Target, a DUF4332 domain-containing protein from Cyanophyceae: MSAKNTNNQNRIQSRDWPIEQLPGLSDEEQSQLHNFGIPSTVALIKQGKTLEKRLALANKLQIHLQYVNKWMALADLARIPSVGIQYCGLLLHAGIASVAQLAQTPSHRLHQQIMRLQVATMQRRDLCPAIELVQQWSQQAKIVGNGE

Starting design, a 94-residue minibinder: NDEEKLRTAKRFLETVNIVLNEIQSGLDEILEEDFPLSERRAWINFKLADLDEMVSVFEKFAKENKGNKEVEAIYKEAVKLLKDKIKVLEKAKQ

Backbone model:
Amino acid sequence: MSAKNTNNQNRIQSRDWPIEQLPGLSDEEQSQLHNFGIPSTVALIKQGKTLEKRLALANKLQIHLQYVNKWMALADLARIPSVGIQYCGLLLHAGIASVAQLAQTPSHRLHQQIMRLQVATMQRRDLCPAIELVQQWSQQAKIVGNGE
Amino acid sequence: NDEEKLRTAKRFLETVNIVLNEIQSGLDEILEEDFPLSERRAWINFKLADLDEMVSVFEKFAKENKGNKEVEAIYKEAVKLLKDKIKVLEKAKQ
């Protein structure tokens, strides 16, 4: 049986996650986002689509813009099914901050960067995502990015 | 109120400085050898687009606060810092 699926059989759709599943948010931050009507990653992307909106959100939450931008990057990357909440943090740490950036990043270079990062942080190299998964991230980023 | 506007302006200026420091750190890294020229220029163009948007937003904030000299001055300082970094990036793209 072929492991390869066609786009017609396995449509790639942008994922929406409960805000509680996004890494790096405290319980208080999750509650604040819910109180402002942001219960999910898609809602967060919508509220932070422009810089002016992100500044307004940061001001309402009484936090620095860099935290909002970090959440935005994680939420954006998590839309990609093969990245999800599992790998969005790794991608951000590797210097990828958006679906658009991921779509434009050569898969082999990204894989090498992740391997260097795992060595530099004393993580085991054998726990690094395989090149095939990184290629899938890039392929799905192009599909999800076009649906913007 | 005026106290809240001043506090917001001060926090936004702090944000600008954080962003500019991060951009400068990234620029220093990208100017090291072994970084392909096309990727270097793409990175710089990406940051220039971000900085242009920030200039536009902070120019709007300064205009909206012309009646409050202290707040207006803070936003004008933010615009100056952003424009100075744009010049640095445009030169580095050469």

The site centred on three helical leucines of the target, L51, L55 and L65. From binder helix 1, R11, F12 and T15 met target Q62, L55/N59 and L65, respectively. From helix 2, E53, M54, V57, F58 and F61 covered L51 and L55, while K60 and E39 formed salt bridges with target E52 and R109. All structures and outcomes came from computational prediction, and nothing was measured in a laboratory. Each trial was compared with the best design so far, termed the reference.

## Trial 1: M54Y

M54Y outperformed the starting design in silico and became the reference. Both side chains lay against target L51, and binder R11 lost its packing with target Q62. The ring may cover the leucine better than flexible methionine does.

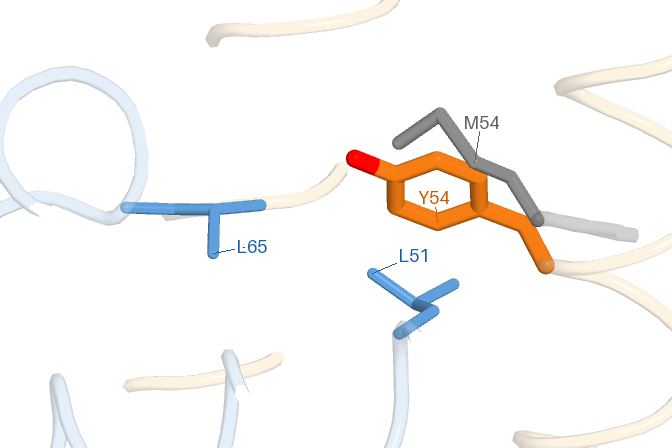
M54Y, with the old side chain in gray, the new one in orange and target L51 and L65 in blue. Throughout, dashed lines are the polar contacts of just the one model drawn; the text counts only contacts that most of the models share.

## Trial 2: Y54K

Y54K underperformed by a wide margin. Lysine still reached target L51, but binder V57 lost contact with target E52. A charge probably suits this leucine surface less well than methionine or tyrosine.

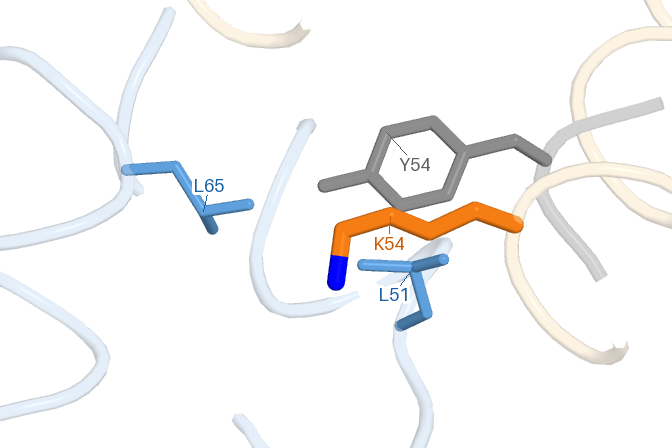
Y54K beside target L51 and L65.

## Trial 3: F61R

With F61R, the design fell far below the reference. Phenylalanine had rested on target E52 and L55, whereas arginine formed a salt bridge with E52, and binder K60 lost its own. Placing a charge near L55 therefore brought no additional ion pair.

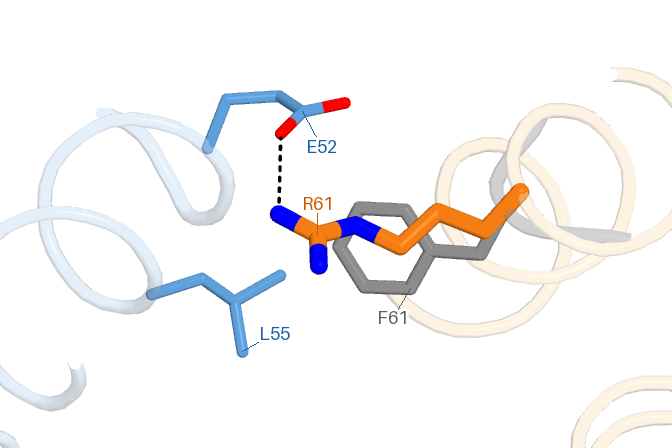
F61R near target E52 and L55, with the old binder superimposed on the new pose.

## Trial 4: F61H

F61H underperformed in silico. Packing against target E52 and L55 dwindled to a marginal contact with L55, suggesting that a polar ring is a poor substitute for a hydrophobic one here.

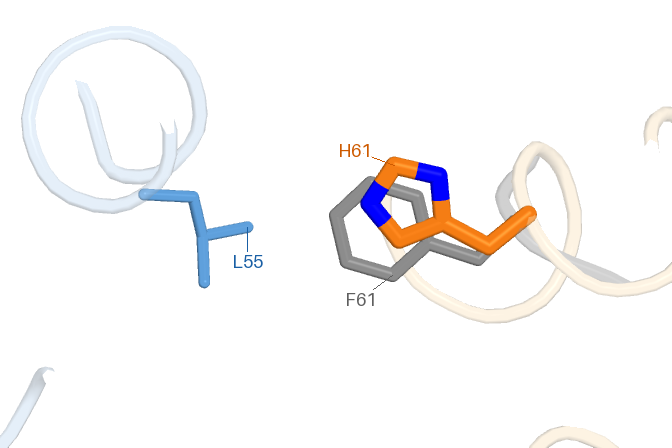
F61H near target L55, with the old binder superimposed on the new pose.

## Trial 5: R11K

R11K performed on a par with the reference and was not kept. Arginine had only grazed target N59 and Q62. Lysine hydrogen-bonded to N59, and binder Y54 gained contact with target L65, without evident benefit.

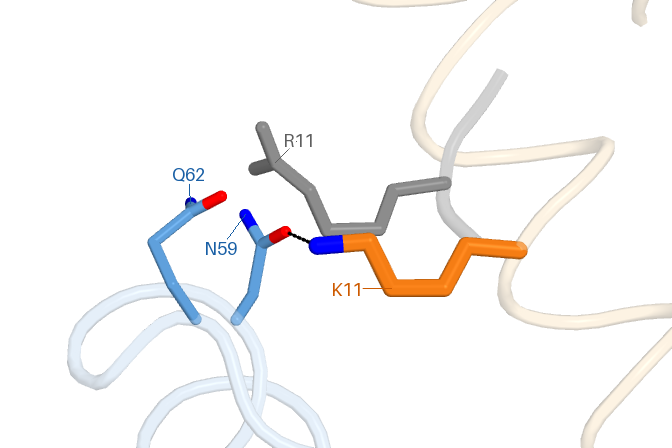
R11K with target N59 and Q62.

## Trial 6: V57K

V57K markedly underperformed. Valine had sat against target L51 and E52, but the variant could not be placed reliably, leaving its contacts unknown. A long, charged side chain may fit poorly where a compact one covered leucine.

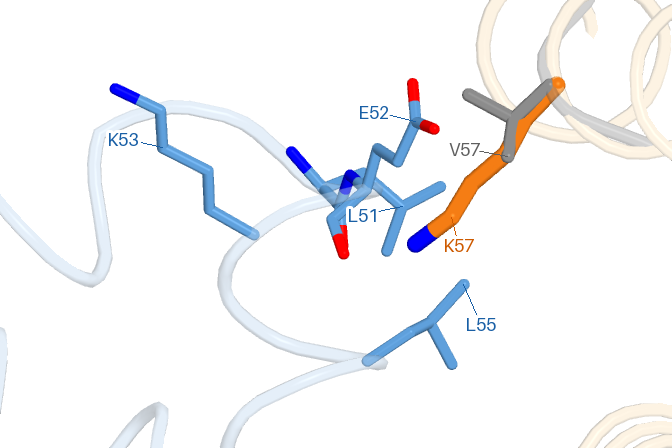
V57K near target L51, E52, K53 and L55, with the variant superimposed on the earlier design's pose.

## Trial 7: F12Q/F35W

F12Q/F35W outperformed the reference and was carried forward with M54Y. Q12 kept the contact with target L55 but not N59. In the binder's loop, W35 settled against target R109, where F35 had lacked a steady partner, and tryptophan generally pairs well with arginine. Binder R11 and E14 also gained contact with target H64, as did Y54 with target L65. Neither mutation could be credited alone.

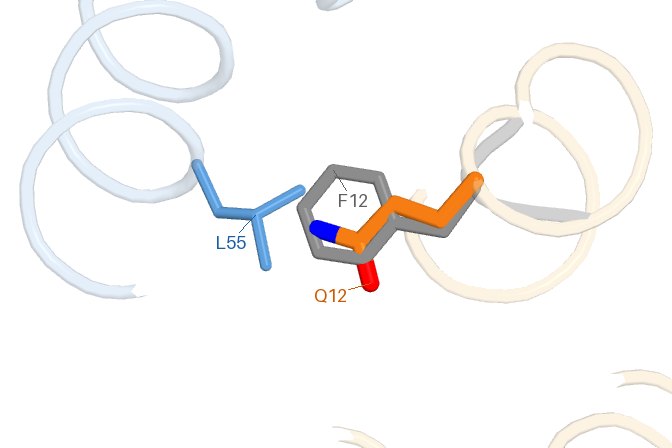
F12Q beside target L55, with the old binder superimposed on the new pose.

## Trial 8: R11M

R11M made no appreciable difference and was set aside. Methionine lay against target H64 as arginine had, although binder T8 lost its hydrogen bond to target N59. The positive charge appeared dispensable.

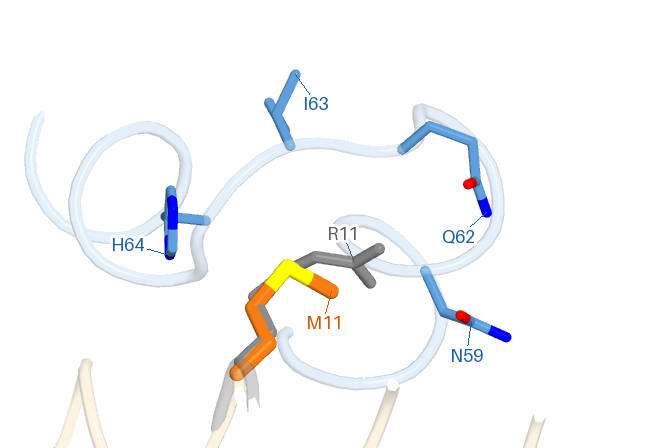
R11M with target N59, Q62, I63 and H64.

## Trial 9: T8K/F46N

The T8K/F46N variant underperformed in silico. K8 lacked threonine's hydrogen bond to target N59, and N46 gave up the ring's packing against target A100, Q101 and Q104. Binder R11, W35 and Y54 also lost interactions with target H64, R109 and N69, respectively. Removing the ring was a plausible cause, but the mutations were not tested separately.

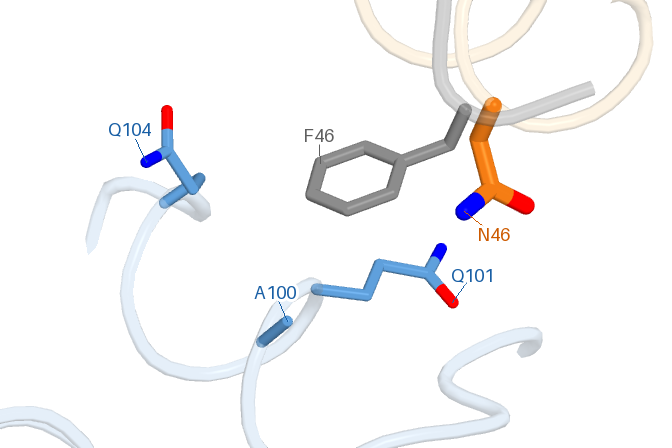
F46N with target A100, Q101 and Q104.

## Trial 10: D34G

D34G left performance essentially unchanged and was not adopted. Neither aspartate nor glycine at this loop position engaged the target consistently.

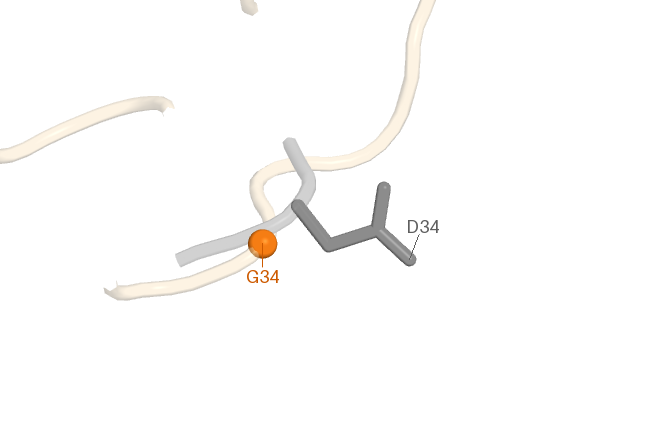
D34G, with no target residue near enough to be drawn.

## Trial 11: E39L

E39L underperformed the reference. Glutamate had touched target P106 and paired with R109, whereas leucine lay against target T105. Binder P36 also replaced W35 against R109. The new packing apparently did not make up for the lost salt bridge and tryptophan contact.

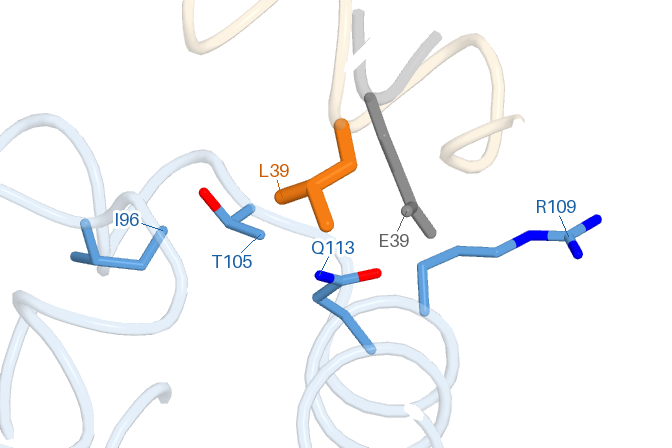
E39L among target I96, T105, R109 and Q113, with the old binder superimposed on the new pose.

## Trial 12: R11V

R11V roughly matched the reference, which stayed in place. The shorter valine scarcely reached target H64, so arginine's packing there probably contributed little.

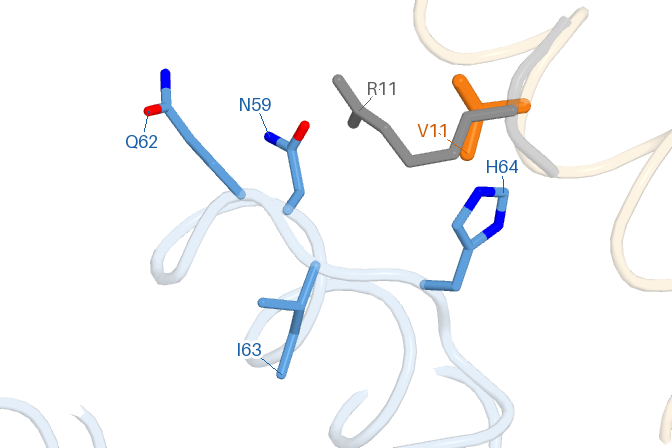
R11V with target N59, Q62, I63 and H64.

## Trial 13: W43H/F61K

Together, W43H/F61K underperformed. Position 43 only brushed target Q101 with either side chain, while K61 lost phenylalanine's close fit with target E52 and L55. The earlier polar substitutions at 61 made lysine the likelier cause, though a contribution from W43H could not be excluded.

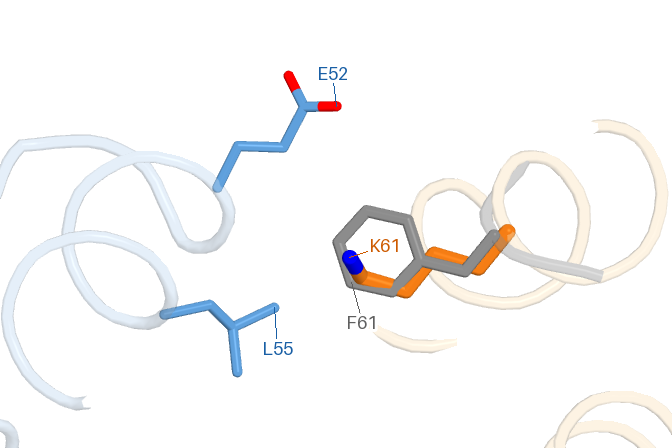
F61K beside target E52 and L55.

## Trial 14: Q12Y

Q12Y fell short of the reference in silico. Tyrosine retained the contact with target L55, but binder T8, E14 and I18 lost interactions with target N59, H64 and Q66, respectively. The bulkier ring may have shifted how helix 1 sat.

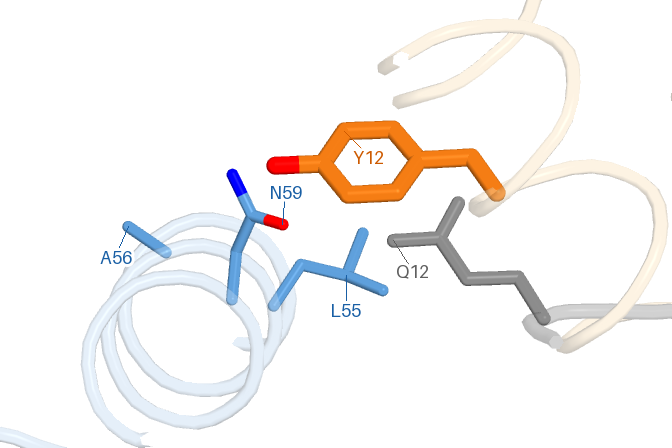
Q12Y with target L55, A56 and N59.

## Trial 15: T15D

T15D outperformed the reference and was retained. Threonine had simply rested against target L65. Aspartate kept that contact, packed against target H64, and hydrogen-bonded to both H64 and the L65 backbone, while binder R11 left H64. Carboxylates suit exposed backbone amides where a loop enters a helix, which may explain the gain.

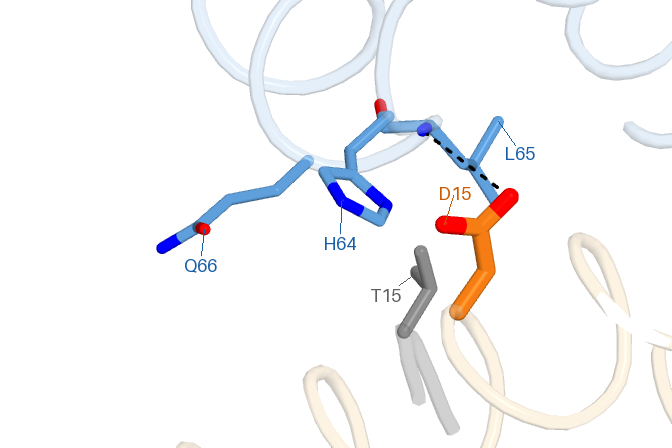
T15D with target H64, L65 and Q66.

## Trial 16: E33M/E39K

E33M/E39K underperformed the new reference. The salt bridges from binder E33 to target R116 and from E39 to target R109 both gave way to glancing contacts. This agreed with E39L in suggesting a preference for acid opposite R109, although the share due to E33M was unresolved.

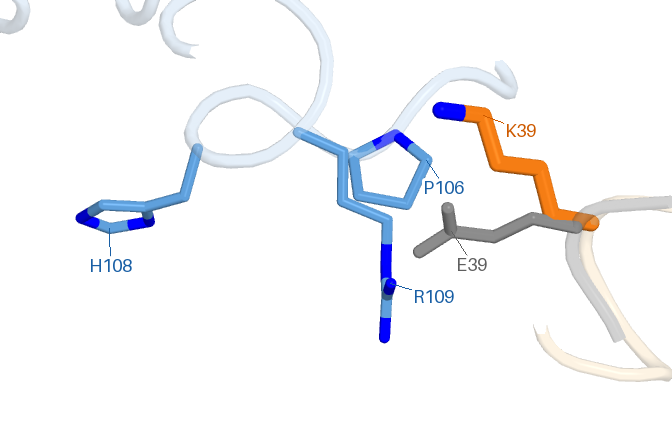
E39K near target P106, H108 and R109.

## Trial 17: K60Y

K60Y came out about level with the reference and was not kept. Tyrosine hardly touched target E52, with which lysine had formed a salt bridge, and binder F61 also lost its E52 contact. These interactions seemed to matter little.

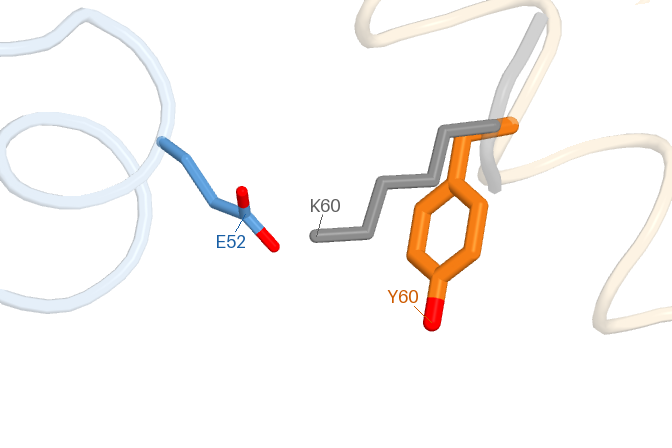
K60Y beside target E52.

## Trial 18: F61V

F61V performed much like the reference and was not adopted. Valine made no steady contact in place of the ring's packing on target E52 and L55, but binder V57 gained contact with E52, and R11 with target H64. Lost packing alone thus did not explain the earlier results at 61, where polarity may have mattered more.

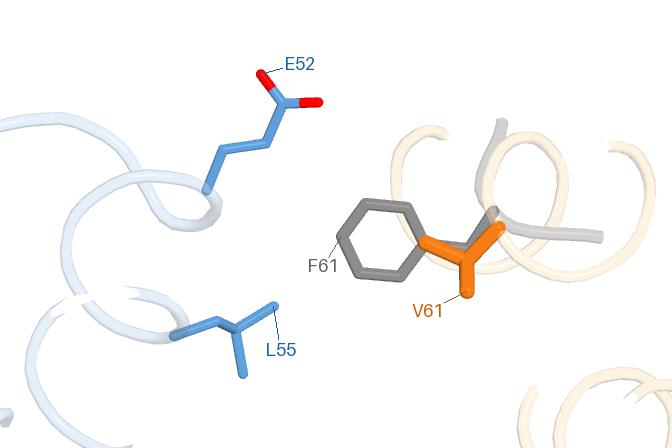
F61V beside target E52 and L55.

## Final design and target preferences

The best design carried F12Q/T15D/F35W/M54Y. It far outperformed the start in silico, and its interface was predicted with confidence.

Final sequence: NDEEKLRTAKRQLEDVNIVLNEIQSGLDEILEEDWPLSERRAWINFKLADLDEYVSVFEKFAKENKGNKEVEAIYKEAVKLLKDKIKVLEKAKQ

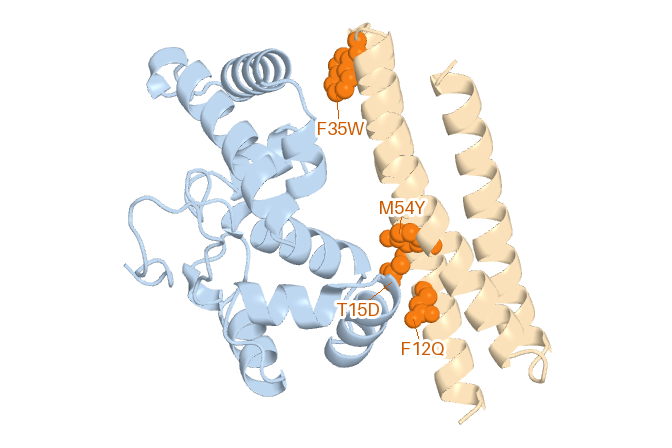
The final complex, with the target in pale blue, the binder in pale orange and side chains differing from the start as orange spheres.

The predictions favored a largely hydrophobic face over target L51, L55 and L65, formed by binder Y54, V57, F58 and F61. Tyrosine was the best residue tried at 54, where it also hydrogen-bonded to target N69, while phenylalanine or valine served at 61. Around this face, they favored aspartate at 15 for target H64 and the L65 backbone, and glutamate at 39 for target R109. Support for binder E33, W35 and F46 came only from paired mutations, and W35 was not among the final model's contacts.

Binder positions 11, 34 and 60 tolerated the substitutions tried. The predictions disfavored lysine at 54 or 57, polar or positively charged residues at 61, tyrosine in place of glutamine at 12, and loss of the acid at 39.